# Tuning a nanobody against an archaeal 8-oxo-dGTP diphosphatase

Target sequence: MEEYPVLVAAAIIVSGGKVLVSRKHEDSRFGPGKWEFPGGKVDFGEHPEASVRRELNEELGIDVETGPLYEILSHVYEIGGEKRHVVILFYLCRIVDGTPSSLESQEFAWVDRTELGSLSFVEGDLPIVDMLQNDSGVWSIRGQDRKI

Starting nanobody sequence: QVQLVESGGGSVQAGGSLRLSCAASGRTSSILSIAWFRQAPGKERENVAVIFWETGKTYYAESVKGRFTISRDNAKNTVYLQMNSLKPEDTAVYYCAARSLNGPPYYDPDDYAYWGQGTQVTVSS

The site on this 8-oxo-dGTP diphosphatase combined strands bearing Ser15, Lys18, Arg23, Trp35 and Phe108 to Val111 with a helical stretch bearing Thr114, Glu115 and Ser118. Adjoining loops supplied Gly16, Glu107, Leu119 and Ser120.

No experimental measurements were used: structures and binding effects alike were computational predictions. Every change was made in the nanobody, and each mutant was compared with the parent sequence, the best design up to that point. Numbering runs sequentially along each chain.

## Pro104→Arg and Tyr107→His

In CDR3, Pro104 grazed target Trp110, while Tyr107 rested against target Gly16 and Arg146. Replacing them with arginine and histidine gave a mutant that was inferior by the score. It had no reliable modelled pose, so contacts could not explain the result.

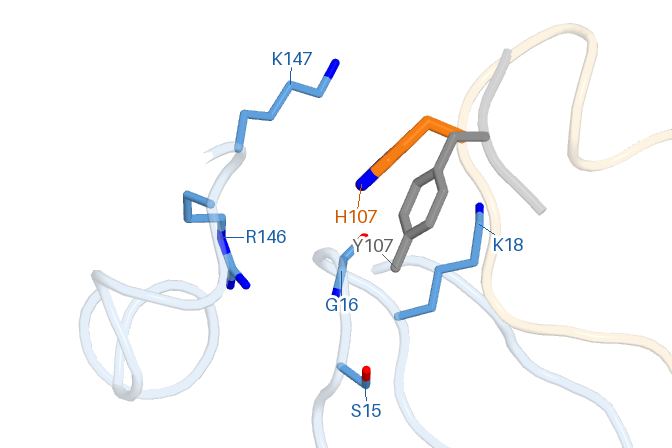
Tyr107→His near target Gly16, Lys18 and Arg146, with the old side chain in gray, the new one in orange and target residues in blue. Each close-up shows one of several predicted models, with close polar atoms joined by dashes; the text counts only contacts that most of the models share.

## Leu101→Val and Tyr106→Gly

Both changes trimmed CDR3 side chains: Leu101 lay against target Trp35 and Glu107, and Tyr106 only brushed target Lys18. The calculation strongly favored this mutant, which became the parent sequence.

Val101 kept the leucine's partners, and the Gly106 backbone formed a hydrogen bond to target Lys18. Removing a bulky, little-used ring may have let the loop settle against the lysine, although neither change was tested alone.

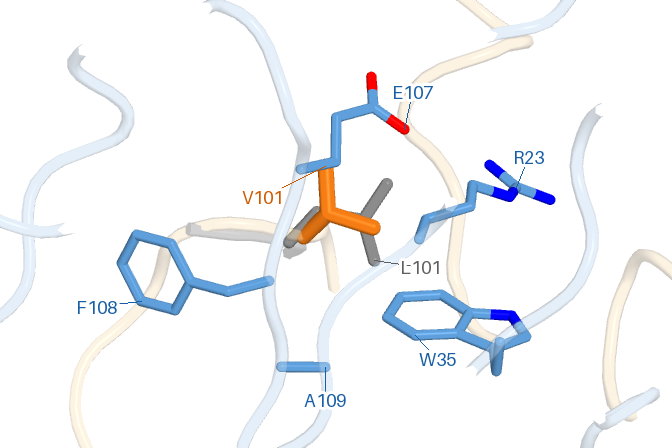
Leu101→Val beside target Trp35, Glu107 and Phe108.

## Arg99→Tyr and Tyr107→Gln

Arg99 in CDR3 formed a salt bridge with target Glu115 and a hydrogen bond to the Trp110 backbone, despite lying near the positive Lys18. Binder Tyr107 now hydrogen-bonded to target Arg146 and the Gly16 backbone, and also touched Lys18.

The double mutant was far inferior by the score and could not be placed with confidence. Tyrosine cannot form arginine's salt bridge, and glutamine lacks an aromatic face, so either loss might have been responsible.

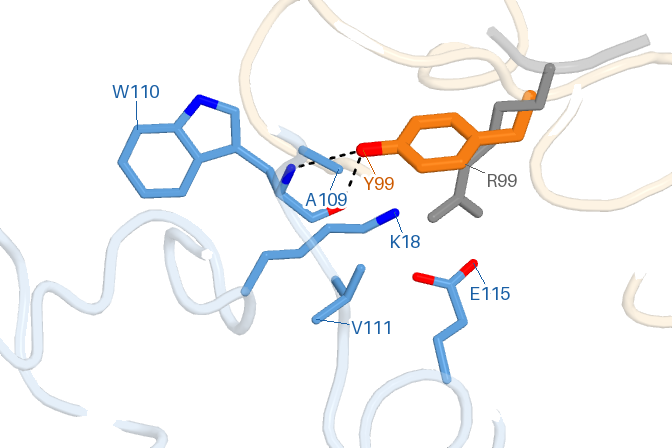
Arg99→Tyr among target Lys18, Trp110 and Glu115.

## Val101→Pro and Gly106→Leu

In the parent sequence, Val101 contacted target Trp35 and Glu107, and the Gly106 backbone engaged target Lys18. The calculation disfavored proline and leucine in their places.

Leu106 preserved the backbone bond, but Pro101 lost contact with Trp35. Elsewhere, binder Leu32 reached that tryptophan, binder Lys57 bonded to the target Gly117 backbone, and binder Tyr59 traded its hydrogen bond to target Thr114 for packing. A stiffer or bulkier CDR3 may have shifted the whole interface.

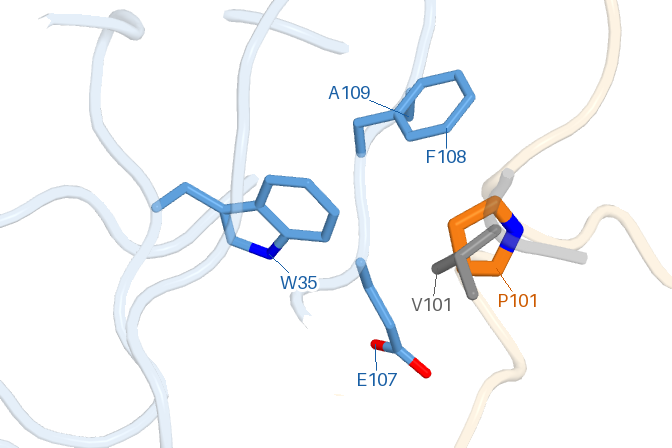
Val101→Pro next to target Trp35 and Glu107.

## Tyr59→Phe and Gly106→Asn

Tyr59 in CDR2 hydrogen-bonded to target Ser118 and the Thr114 backbone. This mutant removed its hydroxyl and added an amide side chain at Gly106, the backbone partner of target Lys18. By the score, it was far inferior.

Phe59 lay against Thr114 without either hydrogen bond, while Asn106 retained the bond to Lys18. This comparison alone could not distinguish the cost of a lost hydroxyl from that of a lost glycine.

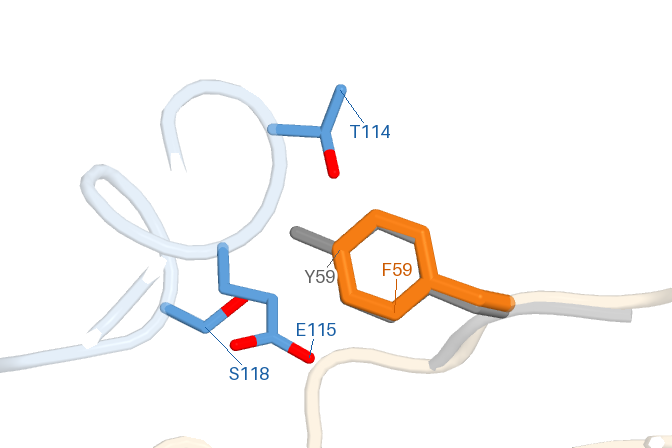
Tyr59→Phe facing target Thr114, Glu115 and Ser118.

## Leu32→Phe and Tyr59→Leu

Leu32 in CDR1 made glancing contact with target Trp35, Ala109, Val111 and Leu119. It was enlarged to phenylalanine, while leucine replaced Tyr59, the hydrogen-bond partner of target Thr114 and Ser118.

The pair was strongly disfavored by the calculation, and no dependable pose emerged. Crowding at position 32 and loss of the ring at 59 were both possible causes.

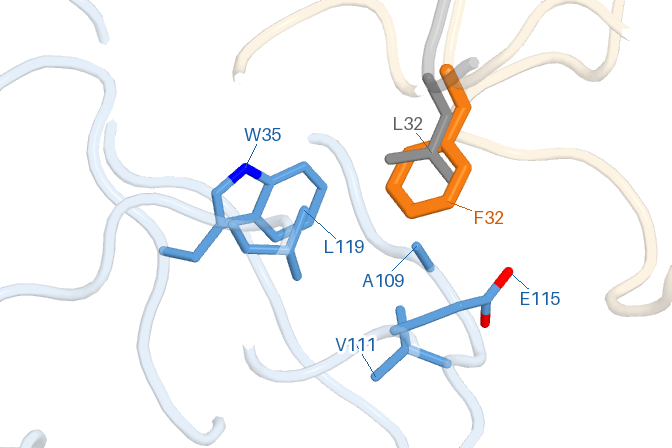
Leu32→Phe near target Trp35, Ala109, Val111 and Leu119.

## Glu54→Gln

Glu54 in CDR2 formed a salt bridge with target Arg23, and glutamine offered nearly the same shape without the charge. This single change proved far inferior by the score.

Gln54 hydrogen-bonded to target Trp35 and the backbones of Gly33 and Ser120, and binder Leu32 gained contact with target Leu119. However, the salt bridge disappeared, as did the bond from binder Gly106 to target Lys18. The new neutral contacts apparently could not make up for the negative charge.

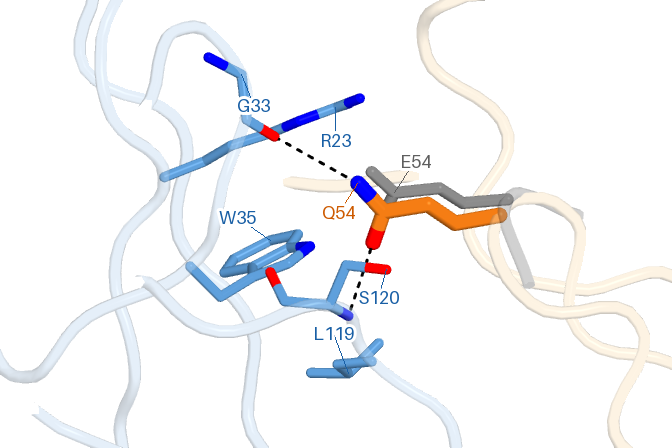
Glu54→Gln among target Arg23, Gly33, Trp35 and Ser120.

## Tyr59→Phe

Tyr59, still bonded to target Thr114 and Ser118, was next changed to phenylalanine by itself. The mutant was superior by the score and became the parent sequence.

Phe59 again rested on Thr114. Burying a hydroxyl costs it interactions with water, so the tyrosine's hydrogen bonds may have offered no net benefit. The result also pointed to Gly106→Asn as the damaging change in the earlier pair.

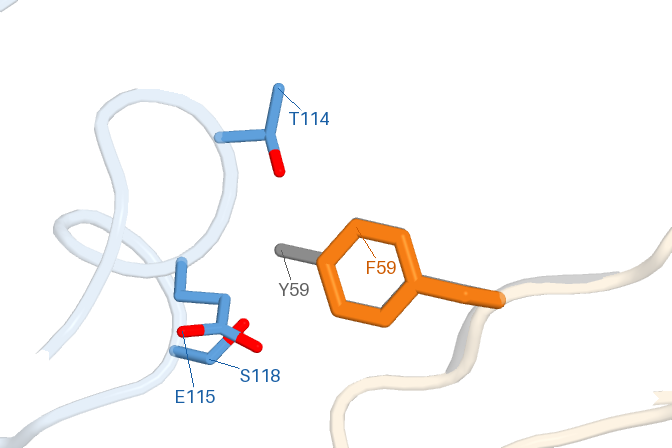
Tyr59→Phe alongside target Thr114, Glu115 and Ser118.

## Glu54→Ser and Phe59→Tyr

In the new parent sequence, Glu54 only skimmed target Gly33, Trp35 and Ser120, while Phe59 contacted target Thr114. Introducing serine and restoring tyrosine was strongly disfavored by the calculation.

The mutant's placement was uncertain. Reversing the gain at position 59 probably contributed, and the charge at 54 may have mattered even without a modelled salt bridge.

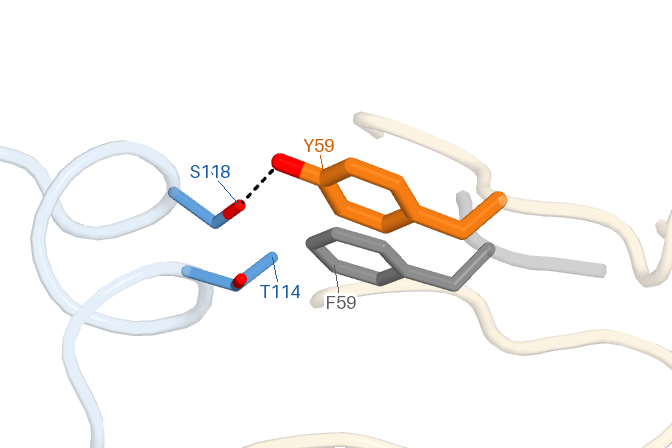
Phe59→Tyr beside target Thr114 and Ser118.

## Phe52→Trp and Pro105→Leu

Phe52 in CDR2 covered target Glu115, Ser118 and Leu119, and Pro105 in CDR3 sat against target Trp110. The calculation favored enlarging them to tryptophan and leucine, and both changes were carried forward.

Trp52 kept the same partners, whereas Leu105 reached target Ser15 and Lys18 as well as Trp110. Leucine can fit against both an indole ring and the hydrocarbon stem of lysine, a plausible source of the gain, though this mutant did not separate the changes.

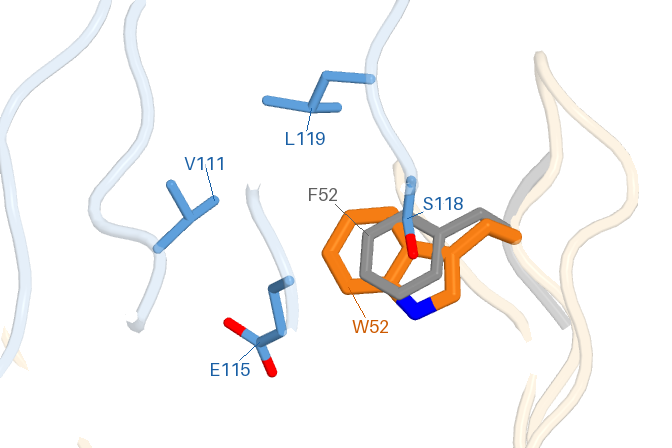
Phe52→Trp near target Glu115, Ser118 and Leu119.

## Leu105→Gly

Changing Leu105 to glycine removed the side chain that spanned target Ser15, Lys18 and Trp110. The result was far inferior by the score.

Gly105 made a backbone hydrogen bond to Lys18, which no longer lay close to binder Arg99. Yet the packing vanished, along with the bonds from binder Gly106 to target Lys18 and from binder Tyr107 to target Gly16. Leucine therefore seemed to position its neighbors as well as cover the target.

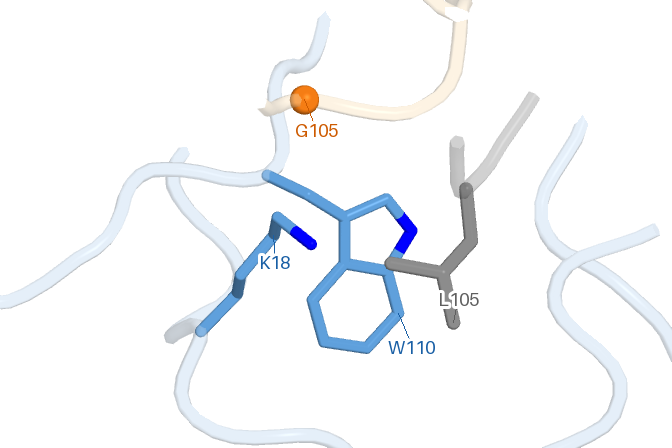
Leu105→Gly near target Lys18 and Trp110, with the old binder laid onto the new pose.

## Glu54→Gly and Val101→Pro

Glu54 lay at the fringe of target Gly33, Trp35 and Ser120, while Val101 leaned on target Trp35 and Glu107. With glycine and proline substituted, the mutant was strongly disfavored by the calculation.

Gly54 scarcely reached Ser120, and Pro101 again lost Trp35, although binder Asn102 gained contact with target Glu107. Both the missing charge and the reduced tryptophan contact echoed earlier setbacks, and either could have contributed.

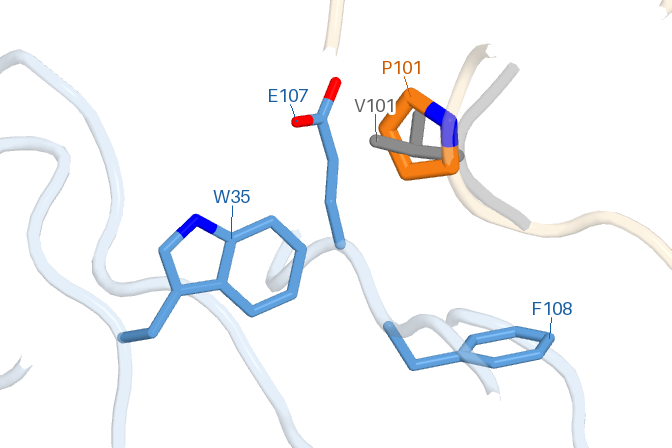
Val101→Pro beside target Trp35, Glu107 and Phe108.

## Asn102→Tyr and Gly106→Leu

Asn102 in CDR3 lay against target Phe108 and hydrogen-bonded to its backbone through both main chain and side chain. Binder Gly106 still engaged target Lys18. Placing tyrosine and leucine at these positions left the design far inferior by the score.

No trustworthy pose was obtained. Tyrosine probably could not mimic the short amide's fit to the target strand, and losing glycine may have strained the loop.

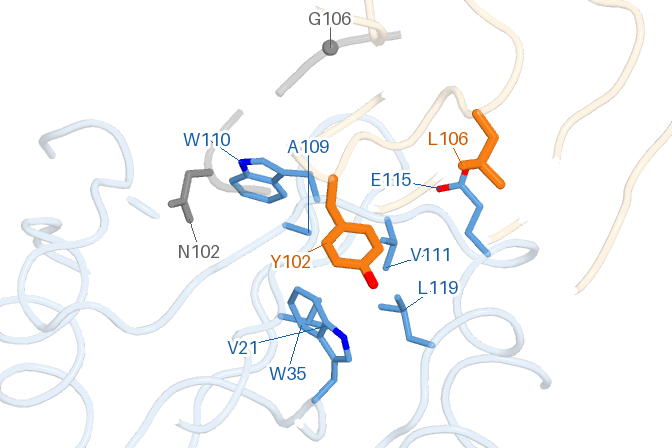
Asn102→Tyr and Gly106→Leu, with the mutant laid onto the earlier design's pose and target Trp35, Ala109 and Trp110 drawn.

## Trp52→Phe

Trp52, in contact with target Glu115, Ser118 and Leu119, was returned to phenylalanine. The two designs were about equal by the score, and the parent sequence kept tryptophan.

Phe52 touched the same residues, so either ring appeared sufficient. By inference, Pro105→Leu had supplied most of the earlier joint gain.

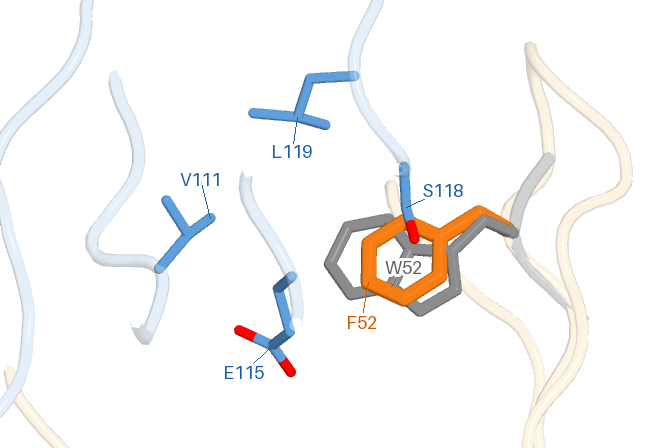
Trp52→Phe facing target Glu115, Ser118 and Leu119.

## Leu105→Phe and Tyr107→Trp

Leu105 contacted target Ser15, Lys18 and Trp110, while binder Tyr107 lay against target Gly16 and Lys18 and bonded to the Gly16 backbone. The calculation strongly disfavored the larger aromatic pair.

Phe105 lost contact with Lys18, and Trp107 merely grazed that lysine and made no bond to Gly16. Binder Asn102 gained contact with target Glu107. One or both rings may have been too bulky to fit around the lysine.

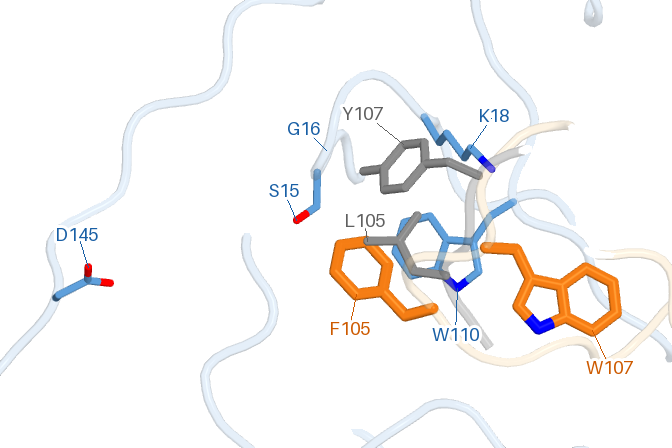
Leu105→Phe and Tyr107→Trp among target Ser15, Gly16, Lys18 and Trp110.

## The resulting design

The best design carried Phe52→Trp, Tyr59→Phe, Leu101→Val, Pro105→Leu and Tyr106→Gly. It was far superior to the start by the score, and its interface was predicted with confidence.

Final nanobody sequence: QVQLVESGGGSVQAGGSLRLSCAASGRTSSILSIAWFRQAPGKERENVAVIWWETGKTFYAESVKGRFTISRDNAKNTVYLQMNSLKPEDTAVYYCAARSVNGPLGYDPDDYAYWGQGTQVTVSS

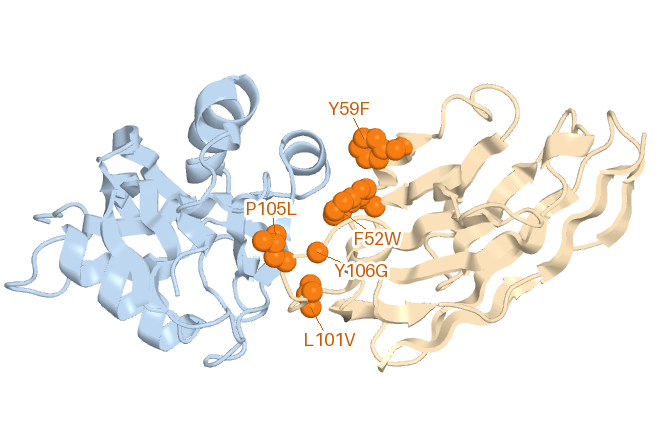
The whole final complex, with the target in pale blue, the binder in pale orange and side chains that differ from the start as orange spheres.

## What the target wants from a binder

The predictions favored a CDR3 fitted around target Lys18: leucine at 105 for packing, glycine at 106 with its backbone hydrogen bond, and tyrosine at 107 reaching target Gly16. Binder Asp111, never varied, added a salt bridge to the lysine. The favored design also paired Arg99 with target Glu115, Val101 with target Trp35, and Asn102 with the target Phe108 backbone, although these positions were changed only in pairs.

In CDR2, the calculation accepted phenylalanine or tryptophan at 52, preferred phenylalanine to tyrosine at 59, and favored keeping glutamate at 54.

The clearest changes to avoid were neutralizing position 54, removing the side chain at 105 and putting asparagine at 106. Proline at 101 and bulkier aromatics at 32, 102, 105 or 107 appeared only in disfavored double mutants. Overall, predicted binding appeared to depend more on fit and charge than on adding hydrogen bonds.